The target is a type II toxin-antitoxin system PemK/MazF family toxin.

Target sequence: MNGTNQYIPRKGDIVLINFNPSAGREIQKYRPALVVSNQKYARLTKLALVCPITHTANNRMTALGLLIKIKTPKVDGYINPLQFHTFDYVRRDMRQVGAVDKQILDQTLQVINDVVNANEV

Starting nanobody, numbered sequentially along the chain: QVQLVESGGGLVQAGGSLRLSCAASGFKVSLNAMAWFRRAPGKEREFVAYIGLNGELTEYTDSVKGRFTISRDHAKNTVSLQMNSLRPEDTAVYYCAKKKNIFSLEFDYWGQGTRVTVSA

This is the structural model for those sequences.
Amino acid sequence: MNGTNQYIPRKGDIVLINFNPSAGREIQKYRPALVVSNQKYARLTKLALVCPITHTANNRMTALGLLIKIKTPKVDGYINPLQFHTFDYVRRDMRQVGAVDKQILDQTLQVINDVVNANEV
Amino acid sequence: QVQLVESGGGLVQAGGSLRLSCAASGFKVSLNAMAWFRRAPGKEREFVAYIGLNGELTEYTDSVKGRFTISRDHAKNTVSLQMNSLRPEDTAVYYCAKKKNIFSLEFDYWGQGTRVTVSA
């Protein structure tokens, strides 16, 4: 049994991710993201699916509901479910900085589901 | 089960107002784009109004701009069409519609319709 308090990403967590874990060690680029995978997925795979959160003000995508505005004490920006990623959360030094409410999470998940489930015709 | 039930239709004199309502079940209106269409006697169904996923983007056919307003109520899970300054040519059966997927071209779910008759 491992006694360390390893963070295990939870669906709905707002996290910071180290985009440059090996780049010189003098400059670390931590960026915010929303976790959309659950803790069981994380424990089994050592991965987390995330949507980046950016400062993009793409008005058309936001108006279509495809970018989702959020503002928390530590994070202000737009969730981008159109560009979700899978990251090794230990190697990327993923750290929780907040969580979204259920409505924001549900909206994000609906966009991802529609991307994955749309028919070609 | 996705269901759409329109209400609020009726007989009204030209220049009058009606408010149509679309009760949605099986999905959240706050997470879905919604539209109103209408079909006049002897004509094909035509687009009337649209409201996007987050409620910020709205679109209207030209003949109703400035007179009709689409809105939604997340708590009641309804979409409404406020129709002002009604004209005889607005006489039609009005339908609420939803796409199955936001990346689909066609609307897949339709209500039964509610009849609006505008008398001269």

Every structure and every effect on binding here is a computed prediction, with nothing measured.

The first mutant is S30T, at a CDR1 serine that makes no consistent contact with the target. Modelled in the complex, it seems no different as a binder, so the starting design remains the incumbent. The threonine finds no steady partner either, and its extra methyl group presumably has little to act on.

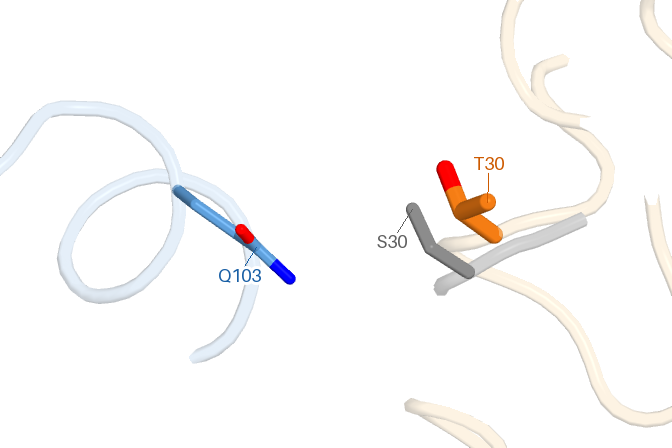
S30T near target Q103, with the old side chain in gray, the new one in orange and target residues in blue. Each close-up shows one of several predicted models, with close polar atoms joined by dashes; the discussion ignores those that don't recur across predictions.

L31T+L57M replaces two leucines: L31 in CDR1 rests against target D106 and Q107, and L57 in CDR2 against target A63. Predicted affinity decreases, and both leucines stay. The mutant cannot be placed reliably on the target, so there are no new contacts to read. Threonine may be too small and polar to stand in for L31, but the two edits cannot be separated.

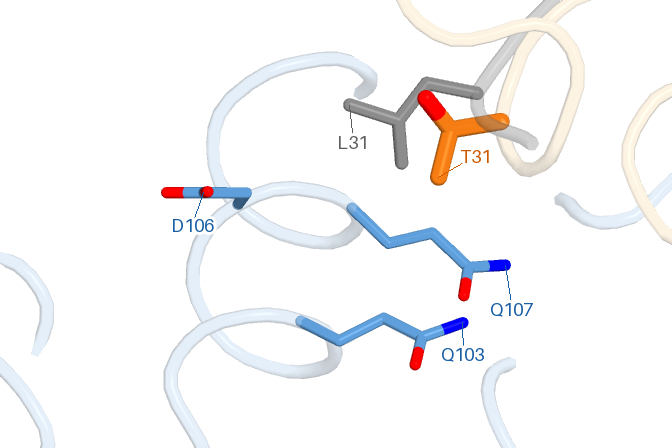
L31T with target Q103, D106 and Q107.

N54D changes a CDR2 asparagine that hydrogen-bonds to the backbone of target T62 and lies against target G65. Versus the incumbent, it is predicted to bind worse and is dropped. Its pose is uncertain, but the chemistry suggests a reason: an amide can donate a hydrogen bond to a backbone carbonyl, whereas a carboxylate of nearly the same shape cannot.

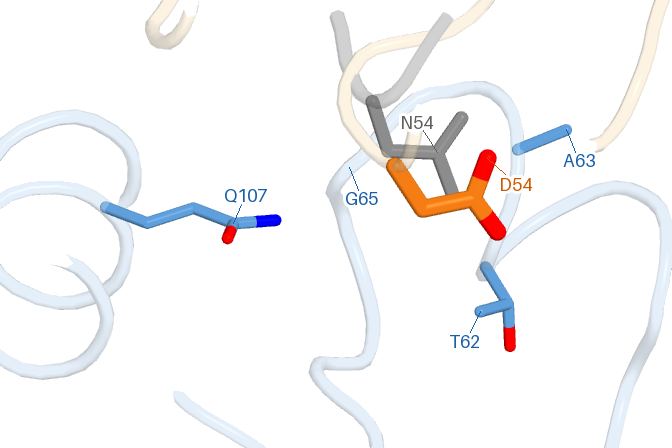
N54D with target T62, A63, G65 and Q107.

In K28R+L53T, the CDR1 lysine only grazes target D106, while the CDR2 leucine sits on target loop residues L64 and G65. Should the pair be adopted, the target is expected to be held more weakly, so the incumbent stands. No dependable pose emerges. Losing the leucine's nonpolar surface seems a likelier cause than trading one peripheral positive charge for another, though neither edit is tested alone.

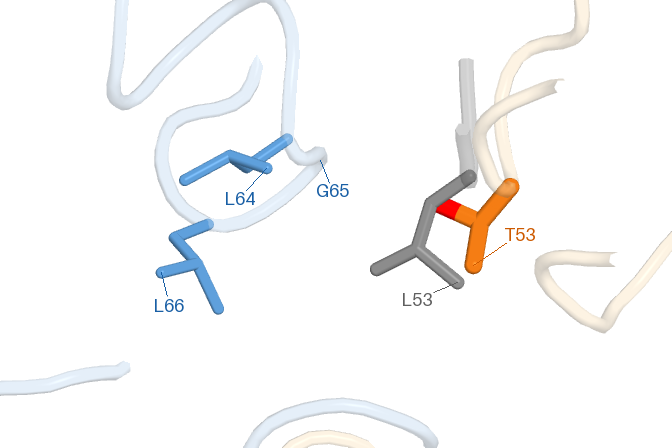
L53T with target L64, G65 and L66.

N101L is in CDR3, where the asparagine hydrogen-bonds to the backbone of target D114 and touches both that residue and target A118. Of the two designs, the better predicted binder is the incumbent, and N101 stays. The leucine's contacts are unresolved. It is similar in size but has no polar side-chain atoms, so the missing hydrogen bond is a plausible cause.

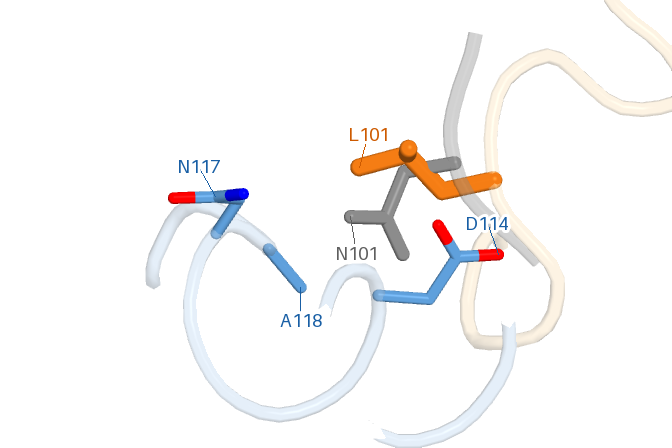
N101L with target D114, N117 and A118.

L53G removes the side chain that lies against target L64 and G65. Introduced into this binder, it impairs predicted binding and is not kept. The complex has no well-defined arrangement. Glycine probably costs hydrophobic contact, and it may also make CDR2 more flexible and harder to order against the target.

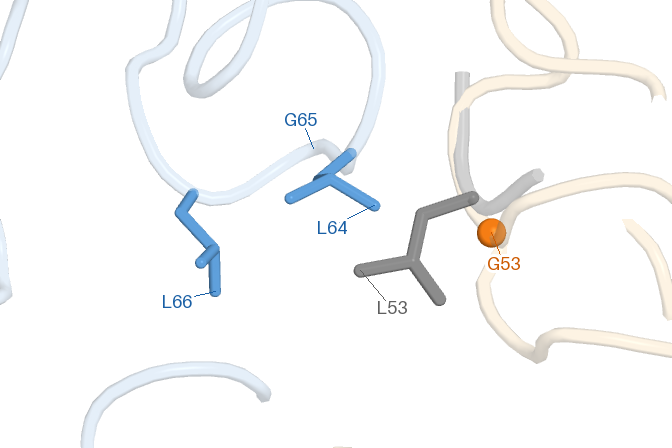
L53G with target L64, G65 and L66.

N32H+L57F combines an edit at a CDR1 asparagine that has no steady target contact with one at the leucine touching target A63. Modelled with the target, this mutant appears to be a stronger binder, and it becomes the incumbent. H32 now leans on Q110 in a target helix, while F57 keeps the contact with target A63. The histidine ring may bridge a gap that asparagine leaves open, but the larger side chain at 57 could also contribute.

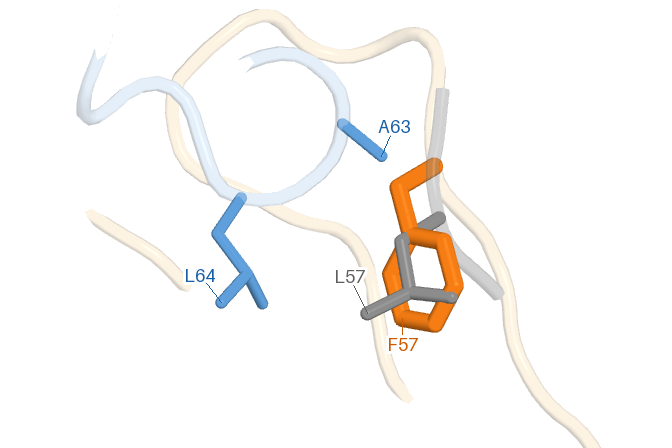
L57F with target A63 and L64.

L53D puts a carboxylate in place of the leucine beside target L64 and G65. Predicted affinity falls sharply, so L53 is retained. There is no trustworthy pose to inspect. Aspartate presumably gives up nonpolar contact and adds a charge that is costly to strip of water beside an uncharged stretch of loop.

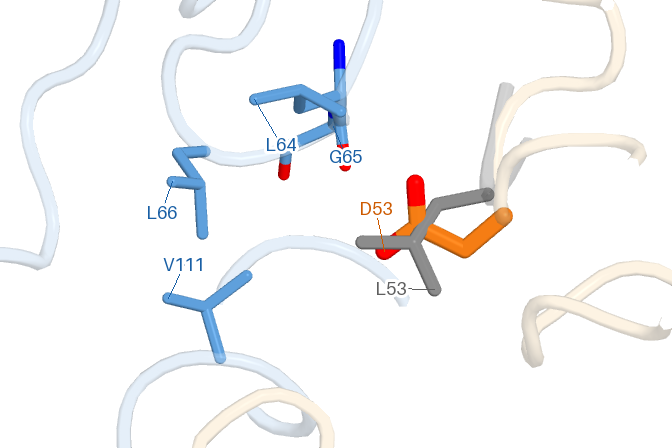
L53D with target L64, G65, L66 and V111.

N101P+F103Y alters two CDR3 residues. N101 bonds to the target's D114 backbone and touches its A118, and F103 nestles against target L66, D114 and V115. Versus the incumbent, the mutant is computed to bind worse, and neither edit is carried forward. Its placement is unclear. Proline removes the side-chain amide and constrains the loop, while tyrosine brings a hydroxyl to a partly hydrophobic patch, so either could be responsible.

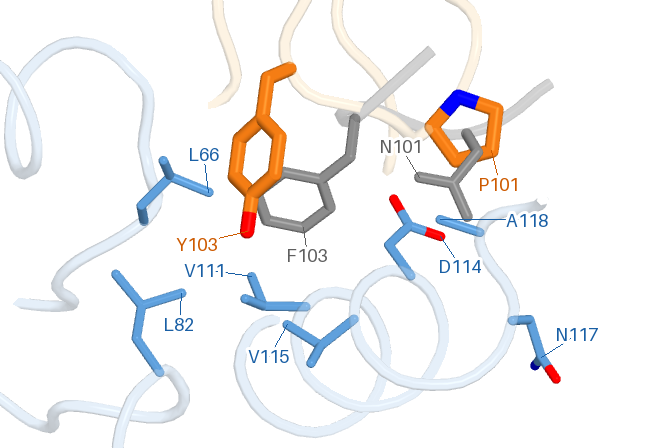
N101P+F103Y laid onto the earlier design's pose, with target residues including L66, D114, V115 and A118.

L31D changes the leucine lying against target D106 and Q107. Were it adopted, the predicted hold on the target would be far weaker, so the incumbent is unchanged. The mutant settles into no reliable pose. Repulsion from target D106 is a reasonable guess, on top of losing the leucine's fit against the helix.

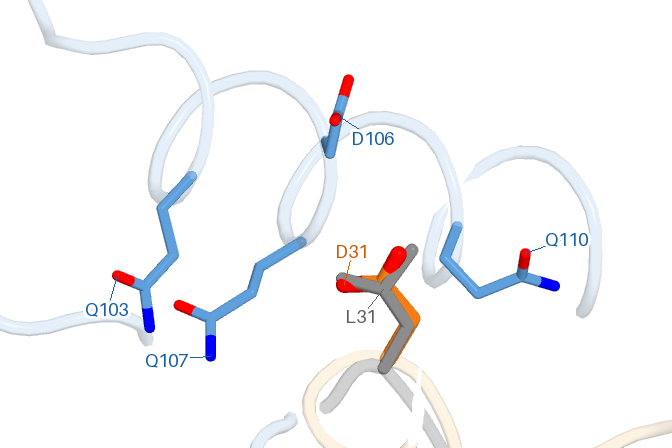
L31D with target Q103, D106, Q107 and Q110.

F103R replaces the ring that contacts target L66, D114 and V115 with a long, positively charged side chain. Of the two designs, the incumbent is by far the better predicted binder, and it stays. The arginine's contacts cannot be assigned. A salt bridge to target D114 looks possible on paper, but the neighboring leucine and valine probably make this a site for a hydrophobic ring.

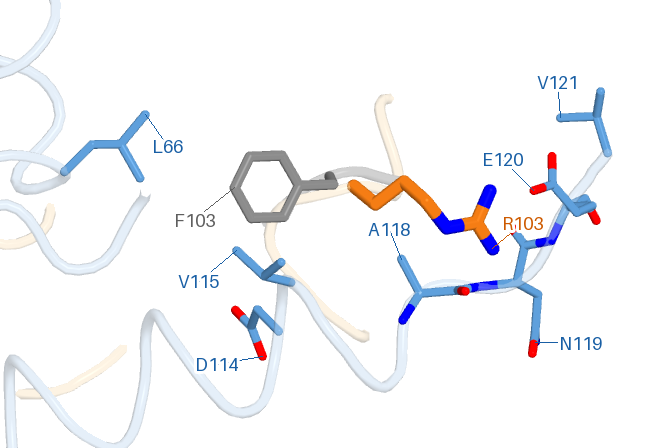
F103R laid onto the earlier design's pose, with target residues including L66, D114, V115 and E120.

I102H edits a CDR3 isoleucine that touches target L66 and D114 and hydrogen-bonds to D114 through its own backbone. In this binder, the edit improves predicted binding, giving a new incumbent. H102 keeps those contacts and adds a side-chain hydrogen bond to target D114, which isoleucine cannot make and which likely explains the gain. Elsewhere, the binder's S30 backbone now bonds to target Q107, its L31 reaches target Q110, and its L53 trades target G65 for L66.

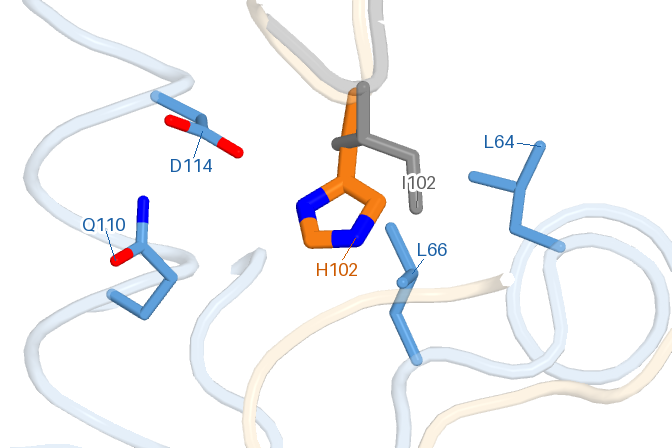
I102H with target L64, L66, Q110 and D114.

S30L+F103Y changes the serine whose backbone now bonds to target Q107, along with the phenylalanine against target L66, D114 and V115. In the modelled complex this looks like a much weaker binder, and it is set aside. No clear pose is available to explain why. Both mutants containing F103Y fare poorly, which hints that the hydroxyl is unwelcome, but each has a second edit, and a bulky leucine at 30 could interfere too.

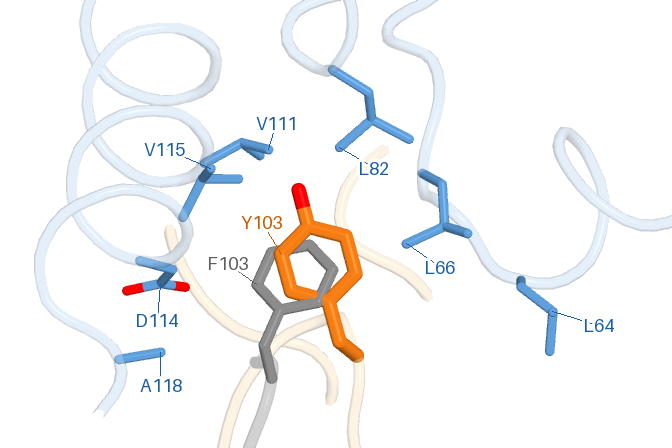
F103Y with target residues including L66, L82, V111, D114 and V115.

G52A+F57L adds a methyl group to a CDR2 glycine with no consistent target contact, and restores leucine where F57 touches target A63 and G65. Predicted affinity increases, and the mutant takes over as incumbent. A52 and L57 both lie against target G65. The binder's L53 also gains contact with target Q110 and V111, plus a hydrogen bond from its backbone to target Q107. The pair may seat CDR2 more snugly between the target's loop and helix, although neither edit can be credited alone.

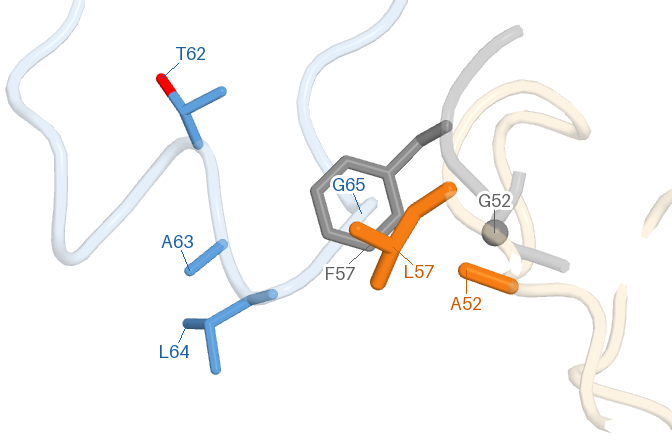
G52A+F57L with target T62, A63, L64 and G65.

H32N+L53T replaces the histidine resting on target Q110 and the leucine that now sits among target I68, Q107, Q110 and V111. Versus the incumbent, it is predicted to bind far worse, so H32 and L53 remain. N32 only brushes target Q110, T53 lies against target G65, and the pose shifts. The binder loses the S30 bond to target Q107, as well as the A52 contact and N54 backbone bond with target G65. Its N54 turns to the target's T62 backbone and A63. The smaller side chains seem unable to hold the binder against the helix, though their individual shares are unknown.

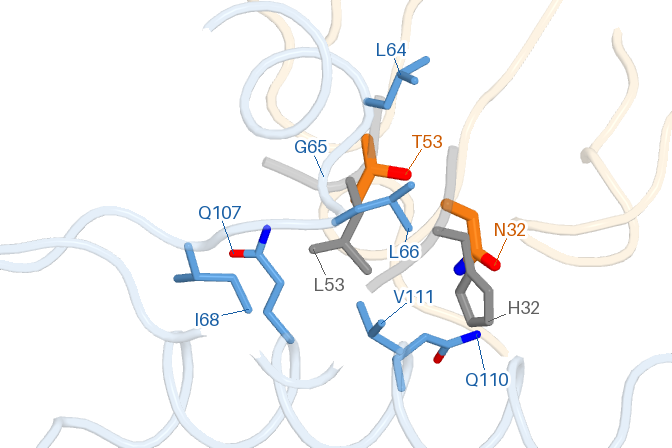
H32N+L53T with target residues including G65, I68, Q107, Q110 and V111.

N54I+G55Q edits adjacent CDR2 residues. N54 pairs backbone to backbone with target G65, and its side chain bonds to the backbone of target G65 and L67, while G55 has no steady contact. Of the two designs, the incumbent is the better predicted binder by a wide margin and is kept. I54 touches target L66 and I68 without those hydrogen bonds, and Q55 finds no partner. The binder's A52 also loses target G65, and its L53 loses target I68 and the bond to target Q107. Nonpolar contact apparently cannot replace the amide's bonds, though giving up glycine at 55 may also strain the turn.

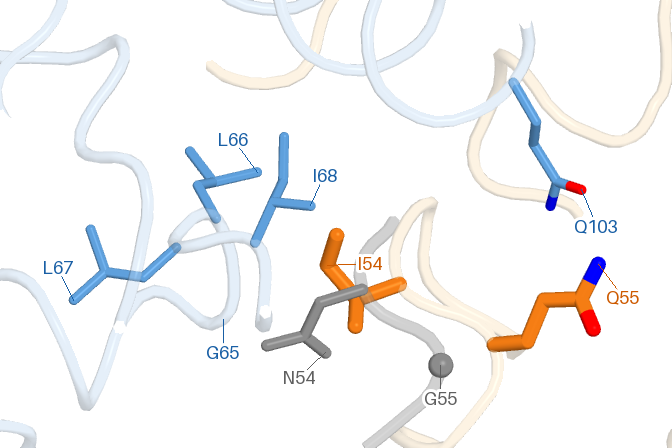
N54I+G55Q with target G65, L66, L67, I68 and Q103.

The best design in the series is the starting nanobody with N32H+G52A+I102H, position 57 having returned to leucine. It is predicted to bind far better than the start, and its interface is modelled with confidence.

Final sequence: QVQLVESGGGLVQAGGSLRLSCAASGFKVSLHAMAWFRRAPGKEREFVAYIALNGELTEYTDSVKGRFTISRDHAKNTVSLQMNSLRPEDTAVYYCAKKKNHFSLEFDYWGQGTRVTVSA

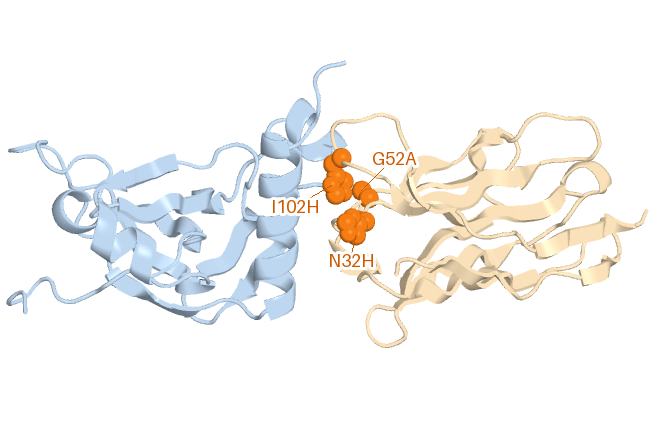
The whole final complex, with the target in pale blue, the binder in pale orange and side chains that differ from the start as orange spheres.

The predictions favor a binder that grips both the target's loop around G65 and its helical surface from Q103 to V115. In CDR1, that means leucine at 31 against target D106, Q107 and Q110, and histidine at 32 on target Q110. The binder's S30 backbone bonds to target Q107, and its framework H74 to target Q103. In CDR2, the favored set is a small alanine at 52, a full-sized hydrophobic leucine at 53 reaching target I68 and V111, a neutral amide at 54 for the target loop's backbone, and leucine at 57. In CDR3, it is hydrogen-bonding side chains at 101 and 102, asparagine for the backbone of target D114 and histidine for its side chain, followed by phenylalanine at 103 against target L66 and V115.

The predictions argue most clearly against aspartate at binder positions 31 and 53 and arginine at 103, each a charge replacing a hydrophobic contact. They also disfavor shrinking L53 or giving up the amide of N54 or N101. Tyrosine at 103 is suspect as well, although it appears only alongside other edits.